The target is the sulfur relay protein DsrC from Myxococcia: MMTVAVQTDAEGYLANKDDWSEELANELAKELGIELSDDHWKVLNAARAIESESGASPGLRKVSKRSETPIKAIYKLFPDGPAKLIAKIAGIPKPKSCL

The starting design is a 94-residue minibinder: GKTYRVLLDGKKVKAKLESDDKYKDVEYAKSDDSDDYKNSTVEAMIKDGDNNVYPELTFDGDTVTIIYLTDSDDEDKTVTATLNSDNTVDFTAN

Predicted structure:
């Protein structure tokens, strides 16, 4: 059961970025089958930082470089569509370079 | 190096070694949900044994800029390719 009540759109992206918190991220990840580790947080924090700076959610290459996490590790941390999973859990918009 | 063929099949992306007969579905990301690749970016992971290839394809009309890296070499490399009339893109990873 999610302990934080928030709205997501039909695809599962957070409707209001101001509702995001680390507690919400953990609950969103849990619903997506992911237990967030320190390695996950390096990636999520990088994605949020890039989006805050550029105004757009990043693709995997930029996240990989910013988080110093190899792309192959990102695929293991966020299987089956990592750019989309990262954006949903990080509470940022659907990335232009993701599915 | 090895030559890979990427097939842009509607909202799906498939890839293979050029020498293989069968395409495989790949994990990929696209900039939007449209079937129009000519203004989009596609990121994919192409499995190739122990050394996967991670191309990012950026389309400008039929001109395709591909930035890629591999499991064995994480330095970005750039090649230019063409979107063929059969919706395929070939590139050689070195």
């Amino acid at each position: 059961m999610m302990t934080v009540a928030v709205q997501t759109d039909a695809e599962g992206y957070l409707a209001n970025k101001d509702d995001w918190s680390e507690e919400l991220a953990n609950e969103l990840a849990k619903e997506l089958g992911i237990e967030l580790s320190d390695d996950h947080w390096k990636v999520l924090n990088a994605a949020r930082a890039i989006e805050s700076e550029s105004g757009a959610s990043p693709g995997l290459r930029k996240v990989s470089k910013r988080s110093e996490t190899p792309i192959k590790a990102i695929y293991k941390l966020f299987p089956d569509g990592p750019a989309k999973l990262i954006a949903k859990i990080a509470g940022i918009p659907k990335p232009k370079s993701c599915l | 190096g090895k030559t890979y063929r990427v097939l842009l099949d509607g909202k799906k992306v498939k890839a293979k070694l050029e020498s293989d007969d069968k395409y495989k579905d790949v994990e990929y990301a696209k900039s939007d949900d449209s079937d129009d690749y000519k203004n989009s970016t596609v990121e994919a992971m192409i499995k190739d044994g122990d050394n996967n290839v991670y191309p990012e394809l950026t389309f400008d009309g039929d001109t395709v800029t591909i930035i890629y890296l591999t499991d064995s070499d994480d330095e970005d490399k750039t090649v230019t390719a063409t979107l063929n009339s059969d919706n395929t893109v070939d590139f050689t990873a070195n």

The site on the target combines helical residues (L60, R61, I71, K72, Y75 and P82 to K84) with loop residues (P70, P79 to G81, and the tail from K96 to L99). The binder meets it with several strands and nearby loops. Each round edits the reference, meaning the best design so far. None of these binders has been made or assayed, so all structures and binding effects are predictions.

Problem 1. Binder A29, on strand 3, only grazes target C98 and L99. What does A29E do?

Solution. Predicted affinity is about the same, and the reference stays. E29 lies against target L60, A83 and S97 and hydrogen bonds to the A83 backbone. The cost of taking a carboxylate out of water may offset these gains.

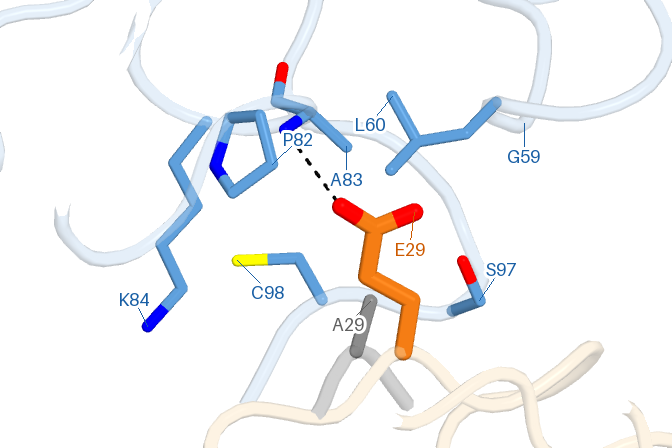
A29E, with the old side chain in gray, the new one in orange, and target residues including L60, A83 and S97 in blue. Throughout, dashed lines are the polar contacts of just the one model drawn; the text follows the consensus of the predictions, so the two can differ.

Problem 2. Binder A29 grazes the target's tail, M45 on strand 4 rests on target Y75, and binder loop residue S72 has no lasting contact. How do A29S, M45P and S72A fare together?

Solution. The calculation disfavors them, and they are dropped. No reliable binding arrangement emerges. Proline lacks a backbone NH and may disrupt strand 4, though this round does not isolate it.

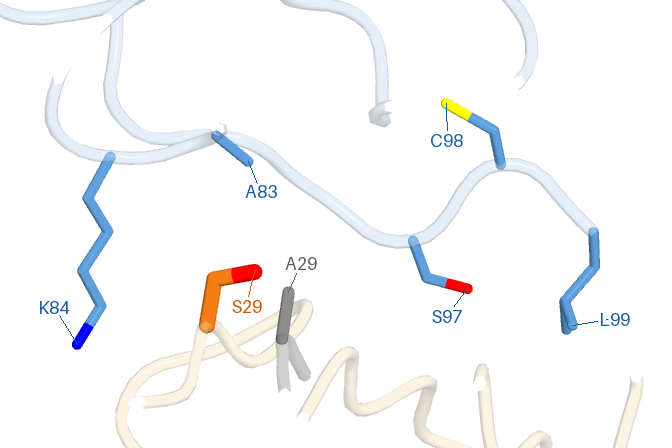
A29S, shown with target A83, K84, C98 and L99.

Problem 3. Binder M45 rests on target Y75. What happens with M45K alone?

Solution. Predicted binding hardly changes, so the edit is not kept. K45 still meets Y75, probably because its hydrocarbon stem can stand in for methionine. The binder shifts, its E43 gaining a hydrogen bond to the target R61 backbone and its L69 leaving target I71.

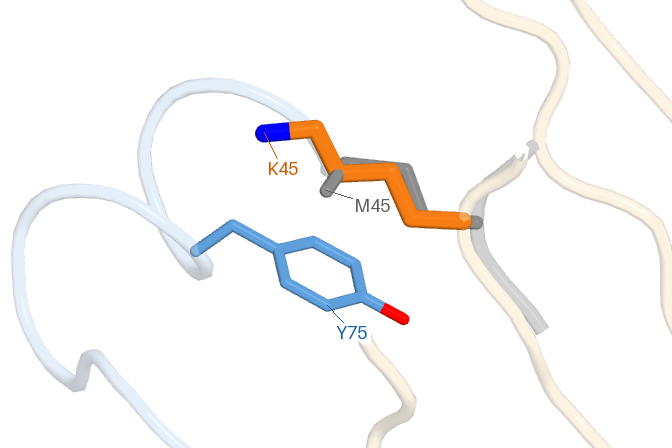
M45K beside target Y75.

Problem 4. Binder D32, in a loop, brushes target K96. What follows from reversing its charge with D32R?

Solution. Predicted affinity increases, and this variant becomes the reference. R32 lies against target C98, and the binder repositions. Arginine's longer reach may help, although the gain could also come from the overall shift.

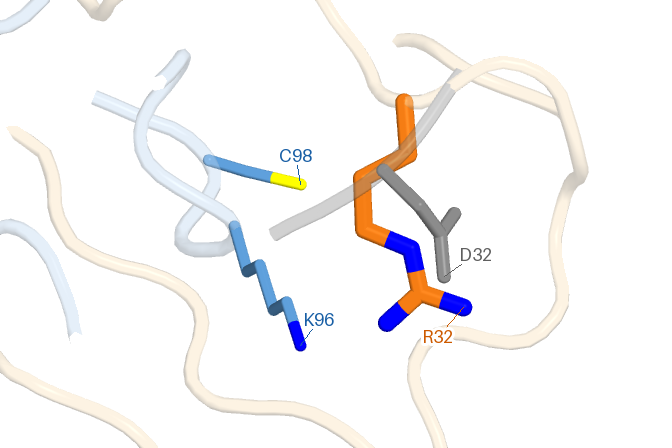
D32R with target K96 and C98.

Problem 5. Binder A29 now grazes target A83, K84 and C98, while binder M45 rests on target Y75 and binder L69, on strand 6, on target I71. What do A29E, M45K and L69S do together?

Solution. The variant is predicted to bind far better, and all three edits are carried forward. E29 contacts target G81 and A83 and hydrogen bonds to the backbone of A83 and K84. These lie at the start of a helix, where free NH groups suit a carboxylate. K45 stays on target Y75, and S69 hydrogen bonds to target R61.

The binder also shifts, so that its E27 bonds to the backbone of target D80 and G81, while some contacts disappear, including a salt bridge from binder E56 to target R61. A29E and M45K are each neutral in the starting design, so the gain may reflect L69S, the combination or the presence of R32.

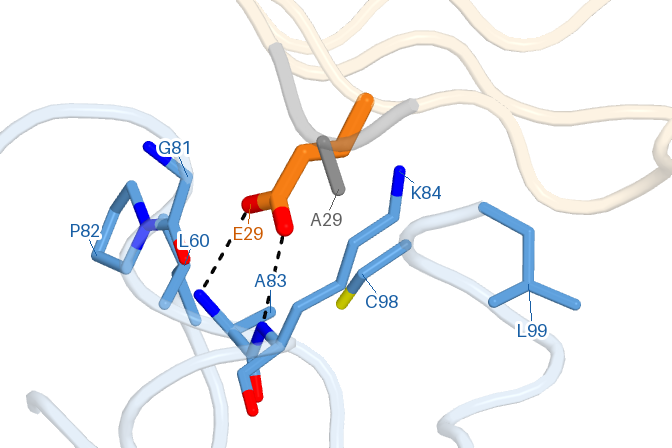
A29E with target G81, P82, A83 and K84.

Problem 6. Binder loop residue E27 touches target Y75 and bonds to the D80 and G81 backbone, close to D80's own negative charge. Binder E29 holds the helix start, and binder D33, in a loop, forms a salt bridge with target K94. What is the effect of E27S, E29M and D33W?

Solution. The calculation has no clear preference, and the reference stands. In a shifted arrangement, S27 just reaches target L99, while M29 and W33 find no stable partner. The contacts do not explain why so much can be lost without penalty.

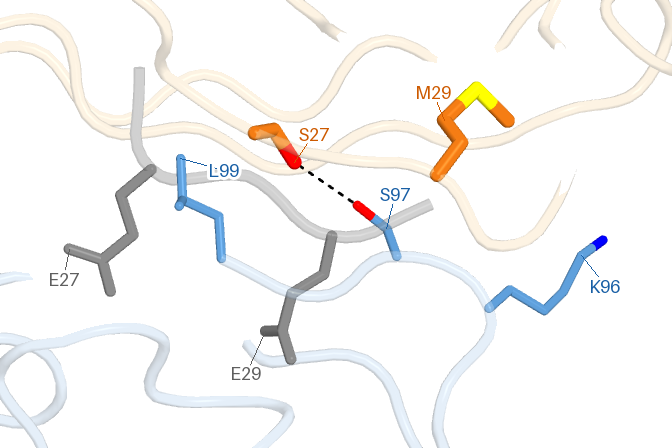
E27S and E29M with target K96, S97 and L99, the old binder overlaid on the new pose.

Problem 7. In the binder's loops, S31 touches target S97, the D71 backbone hydrogen bonds to target K72, and D76 forms a salt bridge with target R61. How does the design respond to S31F, D71Y and D76E?

Solution. Predicted affinity decreases sharply, and the edits are discarded. The binder cannot be placed with confidence. The aromatic rings may crowd the interface, or the longer acid may misalign the salt bridge, but the effects cannot be separated.

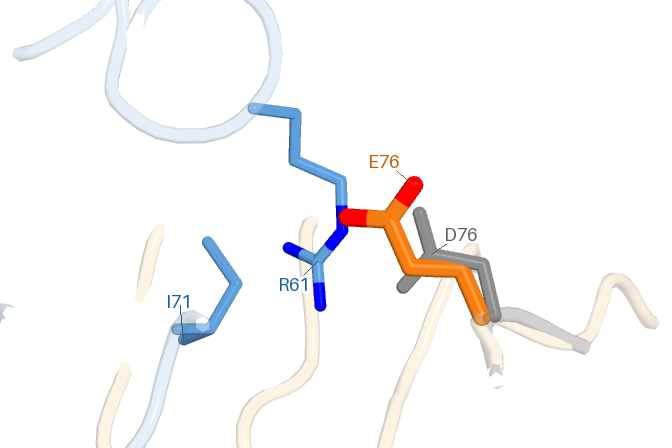
D76E with target R61 and I71, the variant overlaid on the earlier design's pose.

Problem 8. Binder T41 (strand 4) and Y68 (strand 6) lightly touch target S97 and R61 respectively, and binder K45 lies on target Y75. What comes of T41Q, K45Y and Y68E?

Solution. This set is strongly disfavored by the calculation and is not kept. Q41 contacts target C98 and bonds to its backbone, Y45 stays on target Y75, and E68 only skims target R61. Binder D74 loses its salt bridge with target K72, which may account for part of the decline.

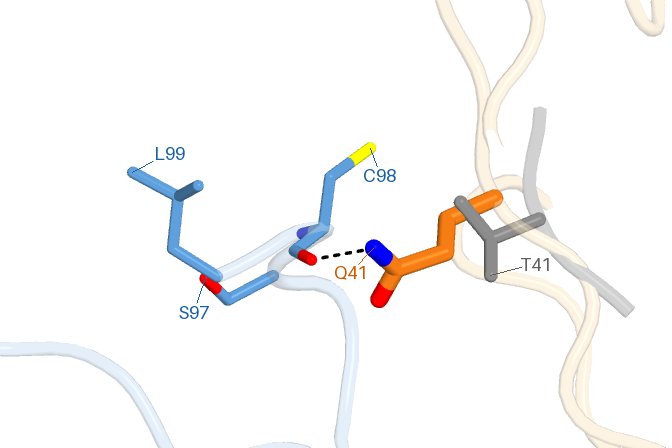
T41Q with target S97, C98 and L99.

Problem 9. Binder loop residue D74 sits against target P70 and K72, forming a salt bridge with the lysine. What does D74Q do?

Solution. The variant is predicted to bind worse, so D74 stays. Q74 touches the same residues and hydrogen bonds to the backbone of target I71 and K72. These neutral bonds apparently do not replace the charge pair.

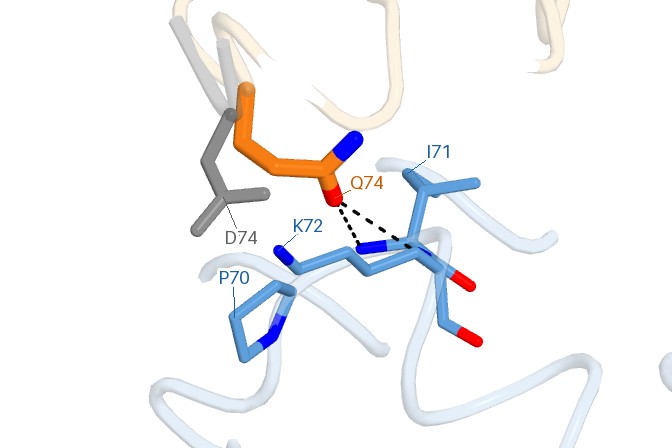
D74Q with target P70, I71 and K72.

Problem 10. Binder E29 bonds to the backbone of target A83 and K84. How does E29W compare?

Solution. Predicted affinity holds roughly level, and the reference keeps E29. W29 settles on target P58, G59 and C98, while binder Y28 gains contacts with target C98 and L99, including a backbone hydrogen bond to L99. This alternative packing may make up for the bonds lost at the helix start and between binder E27 and target D80.

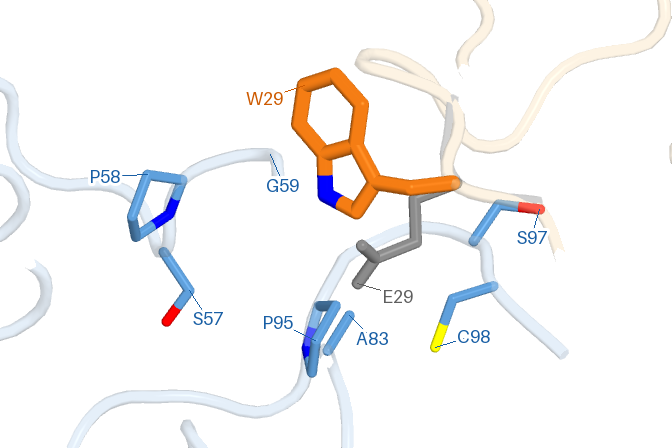
E29W with target P58, G59 and C98, the old binder overlaid on the new pose.

Problem 11. Binder E43, on strand 4, touches target L60 and hydrogen bonds to its backbone. What happens with E43N?

Solution. The calculation favors the edit, which joins the reference. N43 contacts target L99 and bonds to its backbone. The binder's A44 backbone gains a hydrogen bond to target Y75, while binder E27 loses its bond to target G81. A shorter, neutral amide may let strand 4 seat more comfortably.

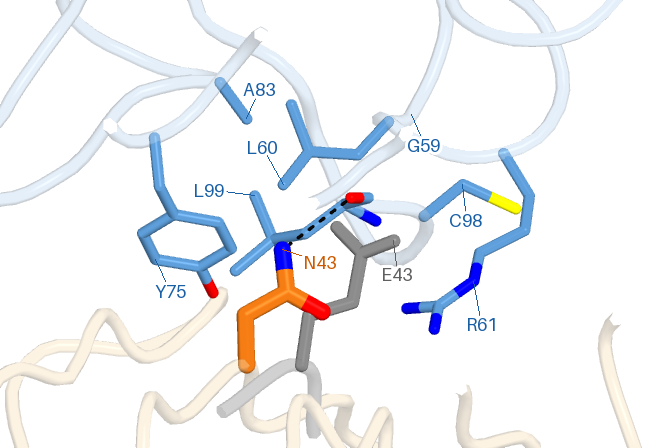
E43N with target L60, Y75 and L99.

Problem 12. Binder E29 now fits against target G81, P82, A83 and L99, still bonded to the A83 and K84 backbone. What does E29S do?

Solution. Predicted affinity decreases greatly, and E29 is retained. S29 makes only glancing contacts here. Serine can hydrogen bond, but it is uncharged and probably too short to reach the helix start or to pack as tryptophan does.

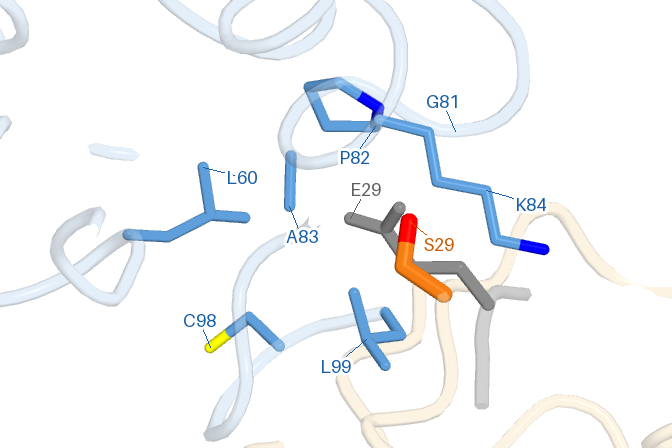
E29S with target G81, P82, A83, K84 and L99.

Problem 13. Binder E27 touches target Y75 and D80 and bonds to the D80 backbone. Binder S40, on strand 4, brushes target S97, and binder D74 pairs with target K72. How do E27V, S40Q and D74V fare?

Solution. The variant is predicted to bind much worse and is set aside. V27 retains only target Y75, and neither Q40 nor V74 holds a contact. Binder A44 loses its bond to target Y75, though binder E29 gains contact with target K84. The combined loss of polar interactions is a likely cause.

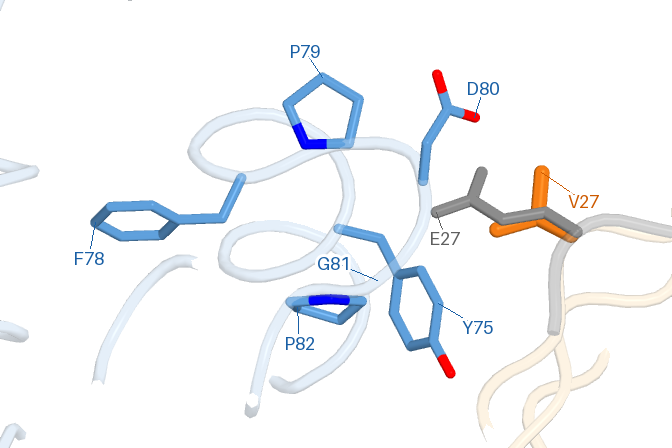
E27V with target Y75, P79, D80 and G81.

Problem 14. Binder E56, on strand 5, has only marginal contact with target R61 and L99. What is the effect of E56P?

Solution. The calculation heavily disfavors it, leaving the reference unchanged. No dependable complex is modelled. With so little direct contact to lose, the likely explanation is that proline distorts the strand, which also carries the binder's interface residue Y54.

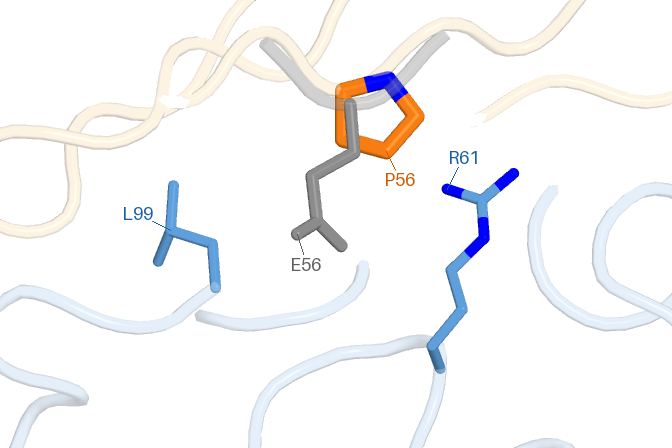
E56P with target R61 and L99, the variant overlaid on the earlier design's pose.

Problem 15. Binder K45 lies on target Y75. What happens when K45M restores the starting residue?

Solution. The two versions are predicted to bind about equally, and K45 stays. M45 meets the same ring. As in round 3, a long flexible side chain seems to serve with or without a charge.

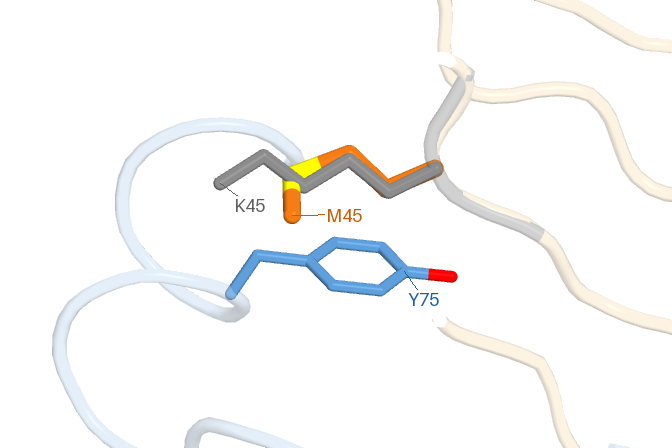
K45M beside target Y75.

Problem 16. Binder E27 contacts target Y75 and D80, binder S31 touches target S97 and L99, and binder I67, on strand 6, leans on target R61. What do E27F, S31D and I67T do together?

Solution. Predicted affinity decreases, and none is kept. F27 spreads over target P79 to P82, but D31 has no lasting contact and T67 scarcely reaches target R61. Binder E56 moves against R61, and binder A44 loses its bond to target Y75. The new packing seems insufficient to cover the losses, though no single edit can be blamed.

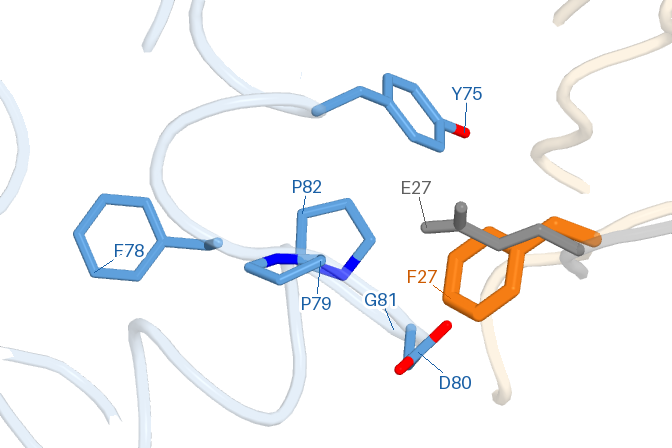
E27F with target P79, D80, G81 and P82.

Problem 17. Binder E29 bonds to the helix start at target A83 and K84. What follows from E29A?

Solution. The design is predicted to bind far worse, so the reference holds. A29 has no stable contact, and the binder shifts. Its E27 leaves target Y75 and D80, while its Y28 moves onto target Y75, G81 and P82. Together with E29S, this suggests that the present arrangement depends on reach at position 29, even though alanine and glutamate are comparable in the starting design.

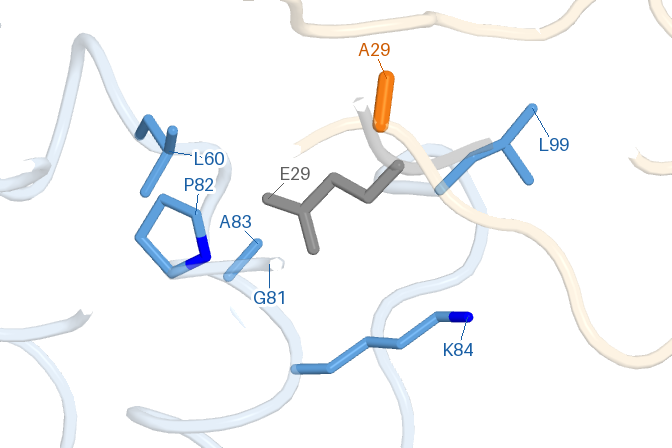
E29A with target G81, P82, A83 and K84.

Problem 18. Binder D74 touches target P70 and pairs with target K72. What does D74V do alone?

Solution. The edit is disfavored by the calculation and dropped. V74 keeps no contact, and binder A44 loses its bond to target Y75, although binder D33 gains a salt bridge with target K94 and binder E56 meets target R61. As with D74Q, the missing charge pair is the likely cause. The decline is smaller than in round 13, suggesting that E27V, S40Q or both add to the loss there.

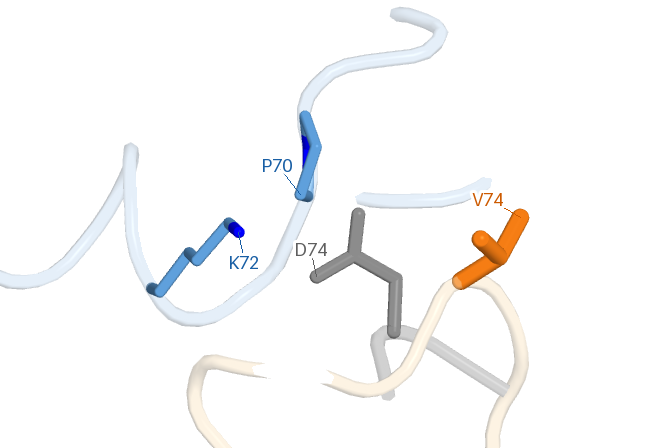
D74V with target P70 and K72.

The best design overall comes from round 11. It carries A29E, D32R, E43N, M45K and L69S, has a confidently modelled interface, and is predicted to bind far better than the start.

Its sequence is: GKTYRVLLDGKKVKAKLESDDKYKDVEYEKSRDSDDYKNSTVNAKIKDGDNNVYPELTFDGDTVTIIYSTDSDDEDKTVTATLNSDNTVDFTAN

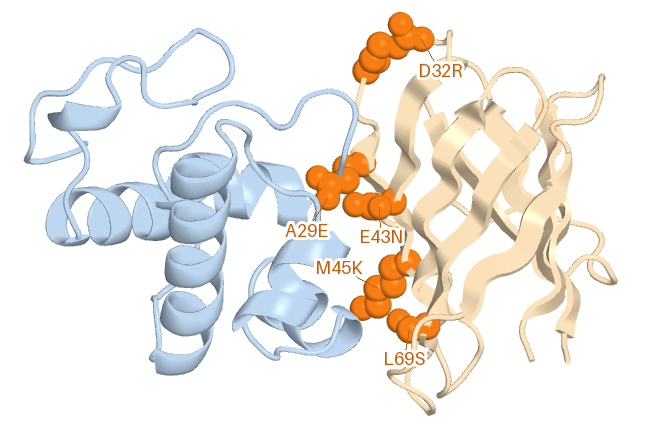
The whole final complex, with the target in pale blue, the binder in pale orange and the side chains that differ from the start as orange spheres.

Against this target, the predictions favor a binder that offers polar side chains to exposed backbone. Glutamate at binder position 29 suits the helix start at target A83 and K84, and asparagine at 43 suits the tail at target L99. Tryptophan at 29 is tolerated through different packing, though it is tried only alongside E43. An acid at binder position 74 is preferred opposite target K72, and either lysine or methionine at 45 can cover target Y75. Arginine is favored over aspartate at 32, although it holds no steady contact in the final complex.

Binder E27, S31, Y54, I67, D71 and D76 also carry the modelled interface, but none is edited alone, so their individual preferences remain uncertain. The predictions argue against small side chains at 29 in the final arrangement, neutral replacements for D74, and proline in the strands that support the interface.